The target is a DUF2283 domain-containing protein from the Bacteroidota/Chlorobiota group.

Target sequence: MKFNYDKETDALYINFIDEPGVDSFEMAPDYIVDVDATGRVLGLEVLNVKKKFNFDSIIFNSLPVKDVQFVGQPI

Starting nanobody, numbered sequentially along the chain: QVQLAETGGGLVQPGGARTLSCAASESVSRLRFTGWYRQAPGKPRELVAEIDFLGTITYGDSLKGRFTISRDNAANTVNLQMNNLAPEDTALYYCNAARGPRFWRLDYWGQGTQVTVSS

Backbone model:
Amino acid sequence: MKFNYDKETDALYINFIDEPGVDSFEMAPDYIVDVDATGRVLGLEVLNVKKKFNFDSIIFNSLPVKDVQFVGQPI
Amino acid sequence: QVQLAETGGGLVQPGGARTLSCAASESVSRLRFTGWYRQAPGKPRELVAEIDFLGTITYGDSLKGRFTISRDNAANTVNLQMNNLAPEDTALYYCNAARGPRFWRLDYWGQGTQVTVSS
């Protein structure tokens, strides 16, 4: 799972599955879902992120991950 | 793969008008982004105009008011109307389509069509 933030557009992309999508839906204002041909959710884009979320901290509760990486400007 | 084919390039006199058309192999309404870029010799490729899947249009900074982008879902094309052309508009014009979010997008490009404005 990848979290990518674009500072210029103030957009957060959460990538669940690293595969090409075929369609997109605005599920709510500022929330866009990318899907494959079977309707499987590949990722979520959130716009106007600084108005919605506090980035001062992130709390993981029982998250079953082996490694967490903070990487530099766009991958 | 998305295949893109440009038409409408050629020689134009200063002050003239021209419409570029781009035919896509997939539905233009389902592609996350479709649009036009241009590249003049010795310059980087720059955005001319783009339409997203919601119909939101973005124009390049230097091009507002002279160029209009539109999407024709029945013909499955993305069209660029260019007015009041000047020699600085001379460039190779590329149709673009993309999947995924803006900063993680997978881009597809046409071969380009030359627009030349006589000096």
């Amino acid at each position: 799972m990848k979290f990518n933030y674009d500072k210029e557009t103030d957009a957060l992309y959460i990538n669940f599955i690293d595969e090409p999508g075929v369609d997109s839906f605005e599920m709510a204002p500022d929330y866009i879902v990318d899907v494959d041909a079977t309707g499987r959710v590949l990722g979520l884009e959130v716009l106007n992120v600084k108005k919605k979320f506090n980035f001062d901290s992130i709390i993981f509760n029982s998250l079953p991950v082996k490694d967490v990486q903070f990487v530099g400007q766009p991958i | 793969q998305v295949q893109l084919a440009e038409t409408g390039g050629g020689l134009v006199q200063p002050g003239g008008a021209r419409t570029l058309s781009c035919a896509a192999s997939e539905s233009v309404s389902r592609l996350r982004f479709t649009g036009w870029y241009r590249q003049a010799p010795g310059k980087p490729r720059e955005l001319v105009a783009e339409i997203d899947f919601l119909g939101t249009i973005t124009y390049g900074d230097s091009l507002k008011g002279r160029f209009t982008i539109s999407r024709d879902n029945a013909a499955n094309t993305v069209n660029l109307q260019m007015n009041n052309l000047a020699p600085e508009d001379t460039a190779l014009y590329y149709c673009n389509a993309a999947r995924g979010p803006r900063f993680w997008r997978l881009d597809y490009w046409g071969q380009g069509t030359q627009v030349t404005v006589s000096s």

All structures and binding effects described here are predicted by computation, and none has been measured.

The first design combines Leu54→Gly in CDR2 with Phe103→Tyr in CDR3. Under these mutations, predicted binding is worse. Leu54 originally rests against target Glu26, and Phe103 against target Asn4, Asp6 and Tyr13. The variant cannot be placed reliably on the target, so neither change can be singled out.

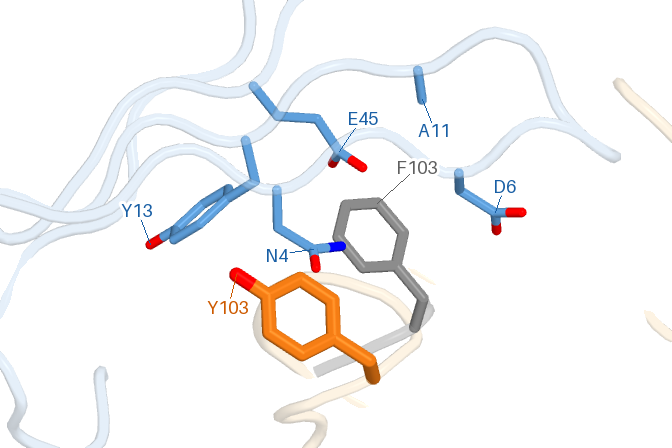
Phe103→Tyr near target Asn4, Asp6 and Tyr13, with the old side chain gray, the new one orange and target residues blue. Each close-up shows one of several predicted models, with close polar atoms joined by dashes; the text goes by what most predictions agree on, which may be fewer bonds.

With Phe53→Val in CDR2 and Phe103→Tyr installed, the nanobody is predicted to bind about as well as the start. The smaller valine keeps target Ser24 and Ile32 but loses Phe25, and Tyr103 retains only target Asn4. Binder Arg32 loses its salt bridge to target Asp34, while new contacts from binder Arg30 and Leu54 may compensate.

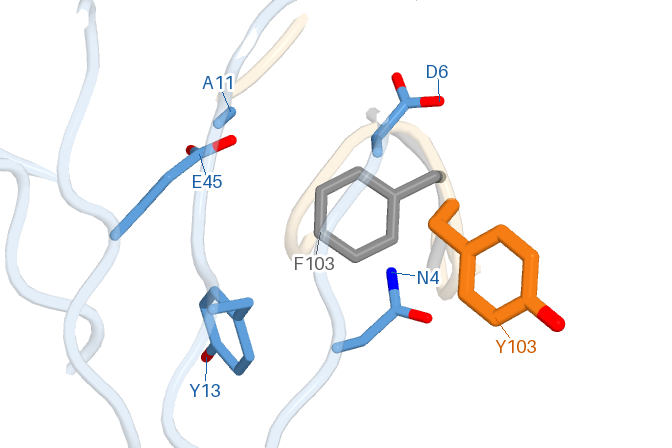
Phe103→Tyr with target Asn4, Asp6, Ala11, Tyr13 and Glu45.

For Leu54→Gln, the model expects binding to hold. A hydrogen bond from the new amide replaces leucine's packing against target Glu26, apparently an even trade.

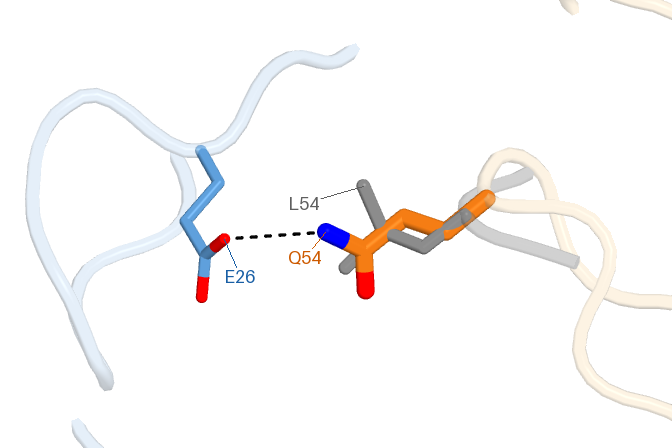
Leu54→Gln beside target Glu26.

Computationally, the binder carrying Phe103→Tyr alone binds comparably to the start. The ring again gives up target Asp6 and Tyr13, and binder Arg99 loses a hydrogen bond to the target Gly21 backbone. Since tyrosine is tolerated, the first design probably suffers from glycine at 54, alone or in combination. The starting sequence remains the best design so far.

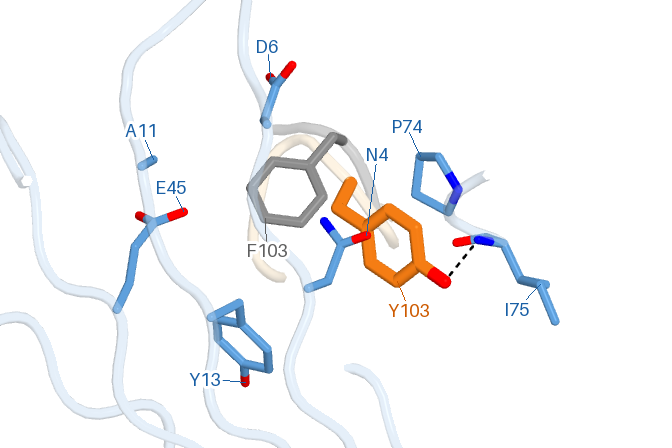
Phe103→Tyr as a single mutation, with target Asn4, Asp6 and Tyr13.

Under Phe53→Leu together with Leu106→Asp in CDR3, predicted binding is better. Leu53 keeps target Ser24 and Phe25, while target Ile32 passes to binder Leu54. Binder Arg32 loses its bridge to target Asp34, and neither residue at 106 touches the target consistently. The contacts do not explain the gain or divide it between the mutations. Both are carried forward.

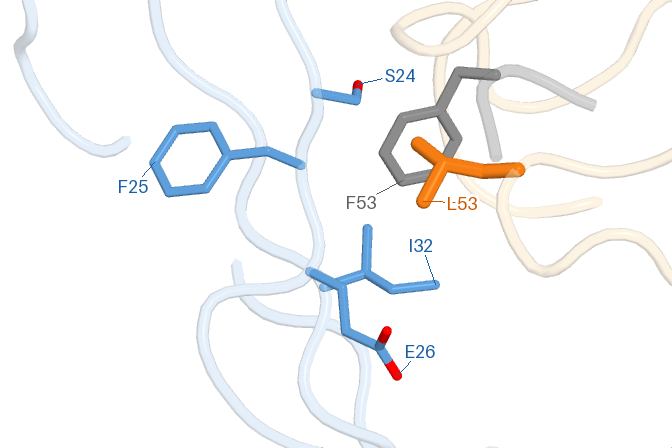
Phe53→Leu with target Ser24, Phe25, Glu26 and Ile32.

With Leu53→Asp and, in CDR3, Gly100→Pro installed, the binder is expected to be far inferior, and no trustworthy binding arrangement emerges. Aspartate puts a negative charge where leucine meets target Ser24 and Phe25, close to Glu26. Gly100 only grazes target Asp34, but proline would restrict the loop's backbone. Either could be responsible.

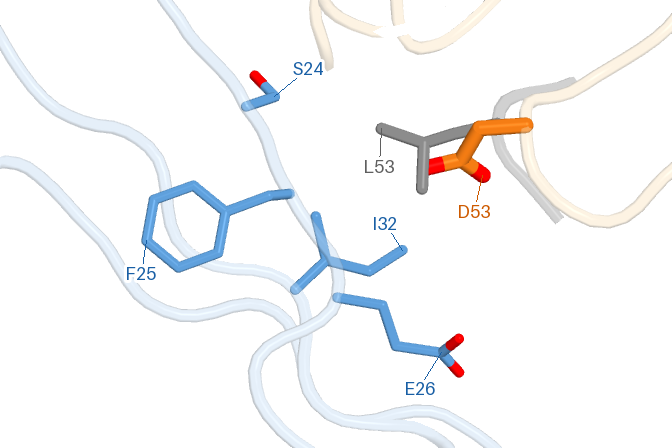
Leu53→Asp laid onto the earlier pose, with target Ser24, Phe25, Glu26 and Ile32.

For Pro101→Lys in CDR3, the model expects binding to rise. Proline contacts only target Tyr13. Lysine lies along target Tyr13, Asp34 and Leu42 and hydrogen-bonds to Asn15 and the backbone of Ile17 and Glu19. Its long stem and amino tip seem well matched to this site.

The pose also shifts: binder Arg32 regains target Asp34, Arg99 leaves target Val22, Trp104 leaves target Asn4, and binder Asp52 approaches the like-charged target Glu45. This becomes the best design so far.

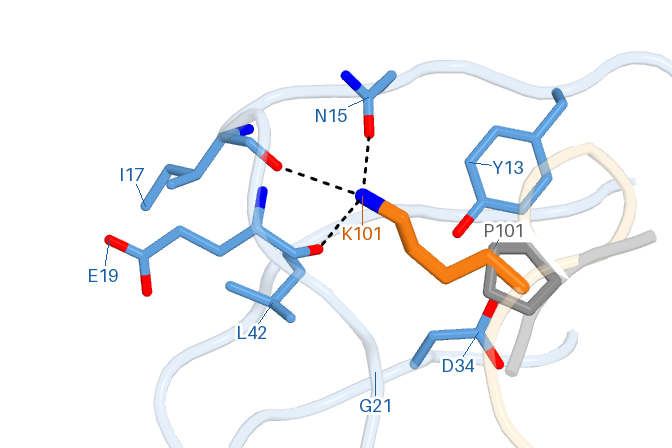
Pro101→Lys, with the old binder laid onto the new pose, among target Tyr13, Asn15, Ile17, Glu19, Asp34 and Leu42.

Computationally, the binder carrying Lys101→Thr binds far less favorably than the best design so far, with no dependable pose. Threonine is uncharged and probably too short to reach lysine's partners at target Asn15, Ile17 and Glu19. Lysine stays.

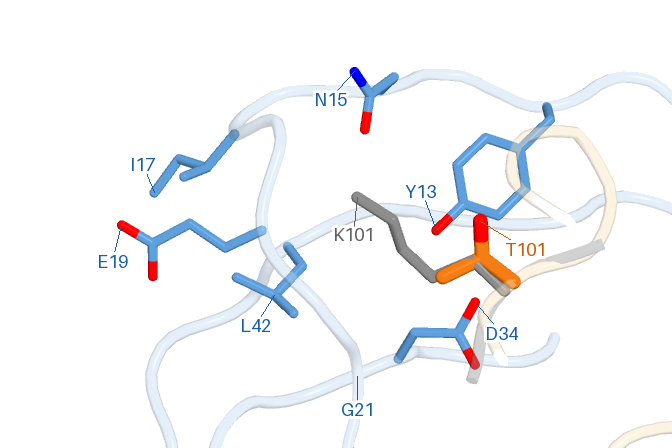
Lys101→Thr with target Tyr13, Asn15, Ile17 and Glu19.

Under Thr58→His in CDR2, predicted binding is better. Threonine touches target Thr9, whereas histidine contacts both Thr9 and Glu8. The larger polar ring plausibly covers more of this target loop, and it is kept in the best design so far.

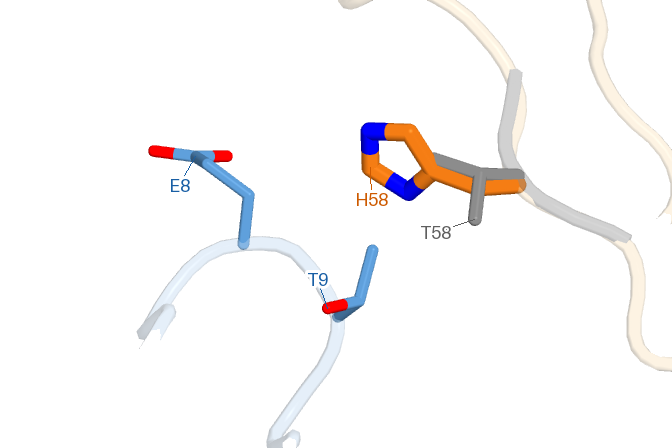
Thr58→His beside target Glu8 and Thr9.

With Leu54→Phe installed, the model predicts an inferior binder. Leucine now sits against target Glu26, Asp30 and Ile32. Phenylalanine gives up Asp30 and spreads onto Ser24 and Phe25. Binder Leu53 loses target Ser24, and binder Arg30 loses its salt bridge to target Asp23. Despite gains elsewhere, the ring appears to crowd its neighbors, so leucine stays.

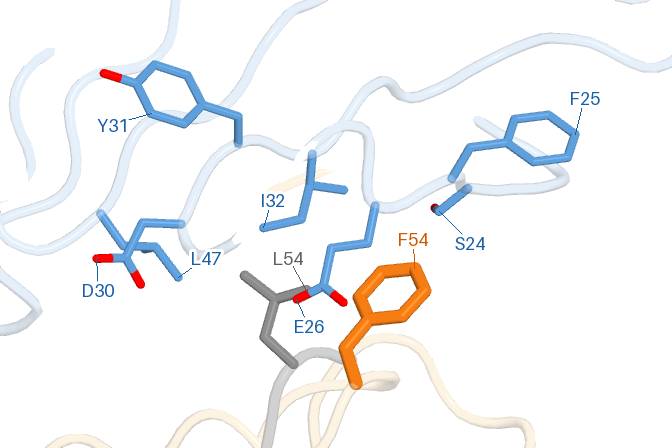
Leu54→Phe with target Ser24, Phe25, Glu26, Asp30 and Ile32.

For Lys101→Trp, the model expects binding to fall sharply, and the binder's placement becomes uncertain. The rigid indole presumably cannot mimic lysine's reach past target Tyr13 and Leu42 to hydrogen-bond with Asn15 and the nearby backbone. Size alone seems insufficient, and the mutation is dropped.

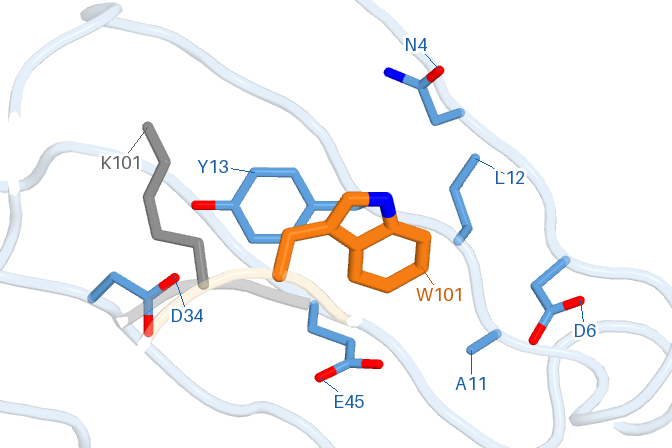
Lys101→Trp with target Asp6, Ala11, Tyr13, Asp34 and Glu45.

Computationally, the binder carrying Arg32→His in CDR1 binds much less favorably, without a credible pose. Arginine leans on target Ile32 and forms salt bridges with Asp34 and Glu45. Histidine is shorter and mostly neutral, so it probably cannot serve these acids. Arginine is retained.

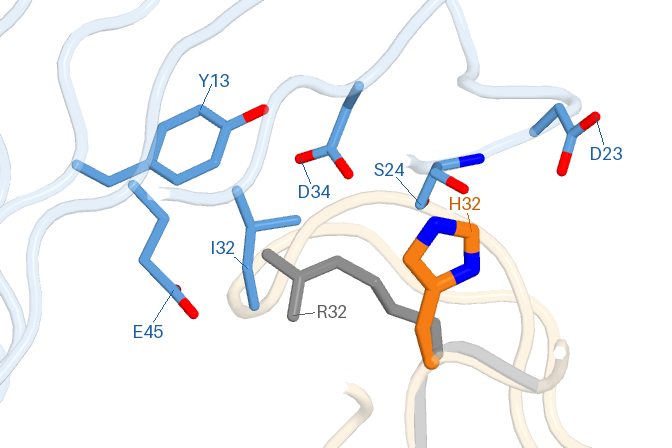
Arg32→His laid onto the earlier pose, with target Ile32, Asp34 and Glu45.

Under Trp104→Tyr in CDR3, predicted binding is far worse. Tryptophan now covers the target loop at Asp18, Glu19 and Pro20, while tyrosine makes no lasting contact. The broader indole seems necessary to reach this surface, and it stays.

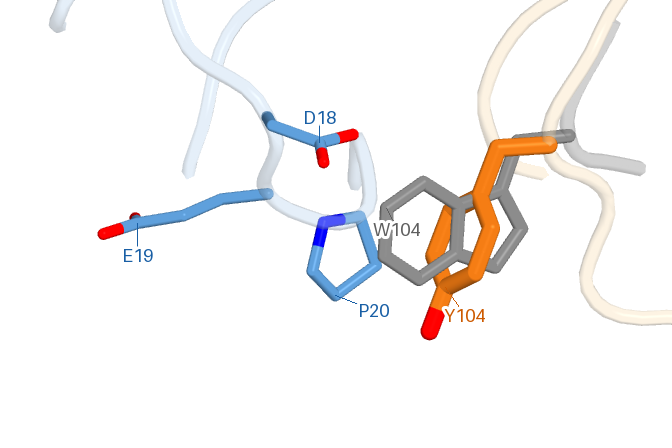
Trp104→Tyr beside target Asp18, Glu19 and Pro20.

With Leu53→Phe and Asp106→Leu installed, restoring both starting residues, the binder is predicted to be inferior. Either side chain at 53 contacts target Ser24, Phe25 and Ile32, and 106 still has no steady partner. Some contacts form elsewhere, but binder Arg30 loses target Asp23, Arg32 loses target Ile32, and Leu54 loses target Asp30. Leu53 and Asp106 are kept, their separate contributions unresolved.

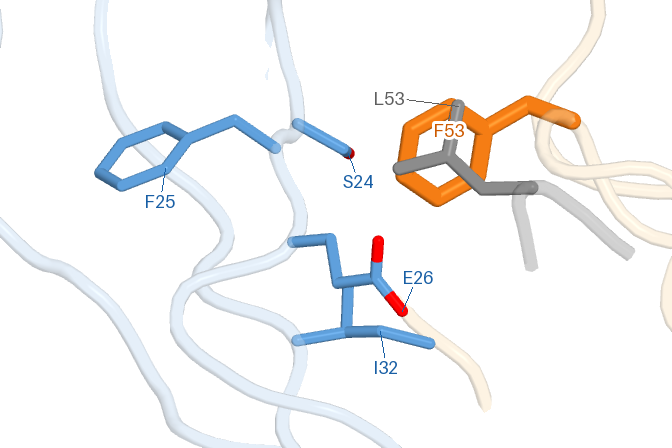
Leu53→Phe with target Ser24, Phe25, Glu26 and Ile32.

For Arg102→Lys in CDR3, the model expects binding to fall. Arginine bridges target Asp6 and Glu45, hydrogen-bonds to Thr9 and lies against Ala11. Lysine keeps Glu45 and picks up Tyr13 and a backbone hydrogen bond with Asp34, but loses Asp6, Thr9 and Ala11. The charge is unchanged, which suggests that the wide guanidinium group matters for spanning these partners. Arginine stays.

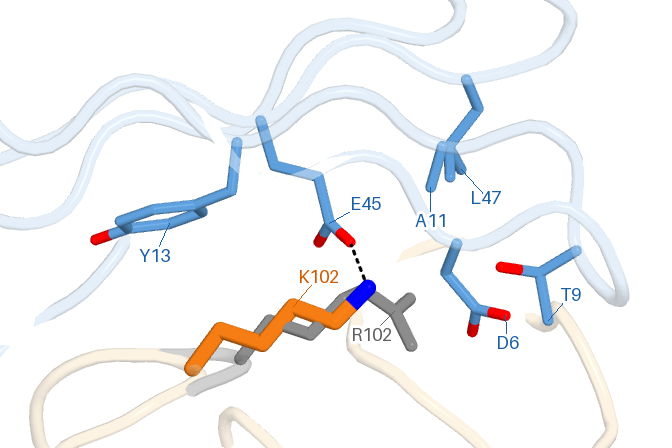
Arg102→Lys with target Asp6, Thr9, Ala11, Tyr13 and Glu45.

Computationally, the binder carrying Arg32→Gly binds far less favorably than the best design so far, and its position is unresolved. Glycine removes the side chain that engages target Ile32, Asp34 and Glu45. As with histidine, the likely cause is the loss of a long, positively charged group.

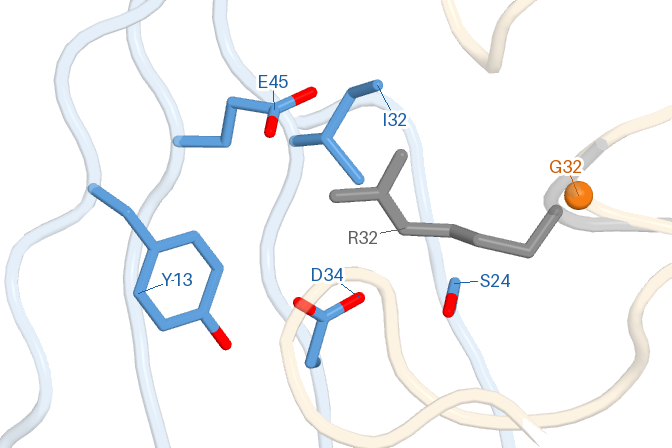
Arg32→Gly laid onto the earlier pose, with target Ile32, Asp34 and Glu45.

The best design overall carries Phe53→Leu, Thr58→His, Pro101→Lys and Leu106→Asp. It is predicted to bind far better than the start, with moderate confidence in the modelled interface.

Final sequence: QVQLAETGGGLVQPGGARTLSCAASESVSRLRFTGWYRQAPGKPRELVAEIDLLGTIHYGDSLKGRFTISRDNAANTVNLQMNNLAPEDTALYYCNAARGKRFWRDDYWGQGTQVTVSS

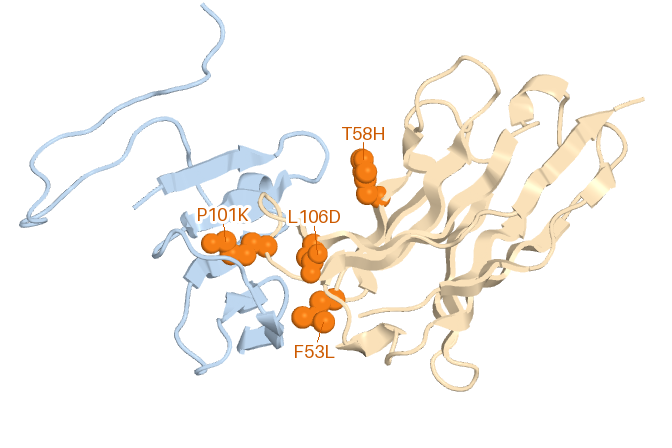
The final complex, with the target pale blue, the binder pale orange and side chains that differ from the start as orange spheres.

The predictions favor long, positively charged side chains against this acidic target. Binder Arg32 pairs with target Asp34 and Glu45, Arg102 with Asp6 and Glu45, and Lys101 reaches Asn15 and the backbone of Ile17 and Glu19. Binder Arg30 adds a salt bridge to target Asp23, though it is never mutated here.

Around these charges, the predictions favor leucine at 53 (tested alongside Asp106) and at 54 for the target patch around Phe25 and Ile32, histidine at 58 for target Glu8 and Thr9, and tryptophan at 104 for the target's Asp18–Pro20 loop. In the starting design, tyrosine at 103 and glutamine at 54 are tolerated without predicted gain.

The changes to avoid are short or uncharged residues at 32, threonine or tryptophan at 101, lysine at 102, a smaller ring at 104 and phenylalanine at 54. Glycine at 54 and the pairing of Asp53 with Pro100 also look unfavorable. Binder Asp52 and framework Asp61 remain near the like-charged target Glu45 and Glu8, respectively, and replacing them is untested.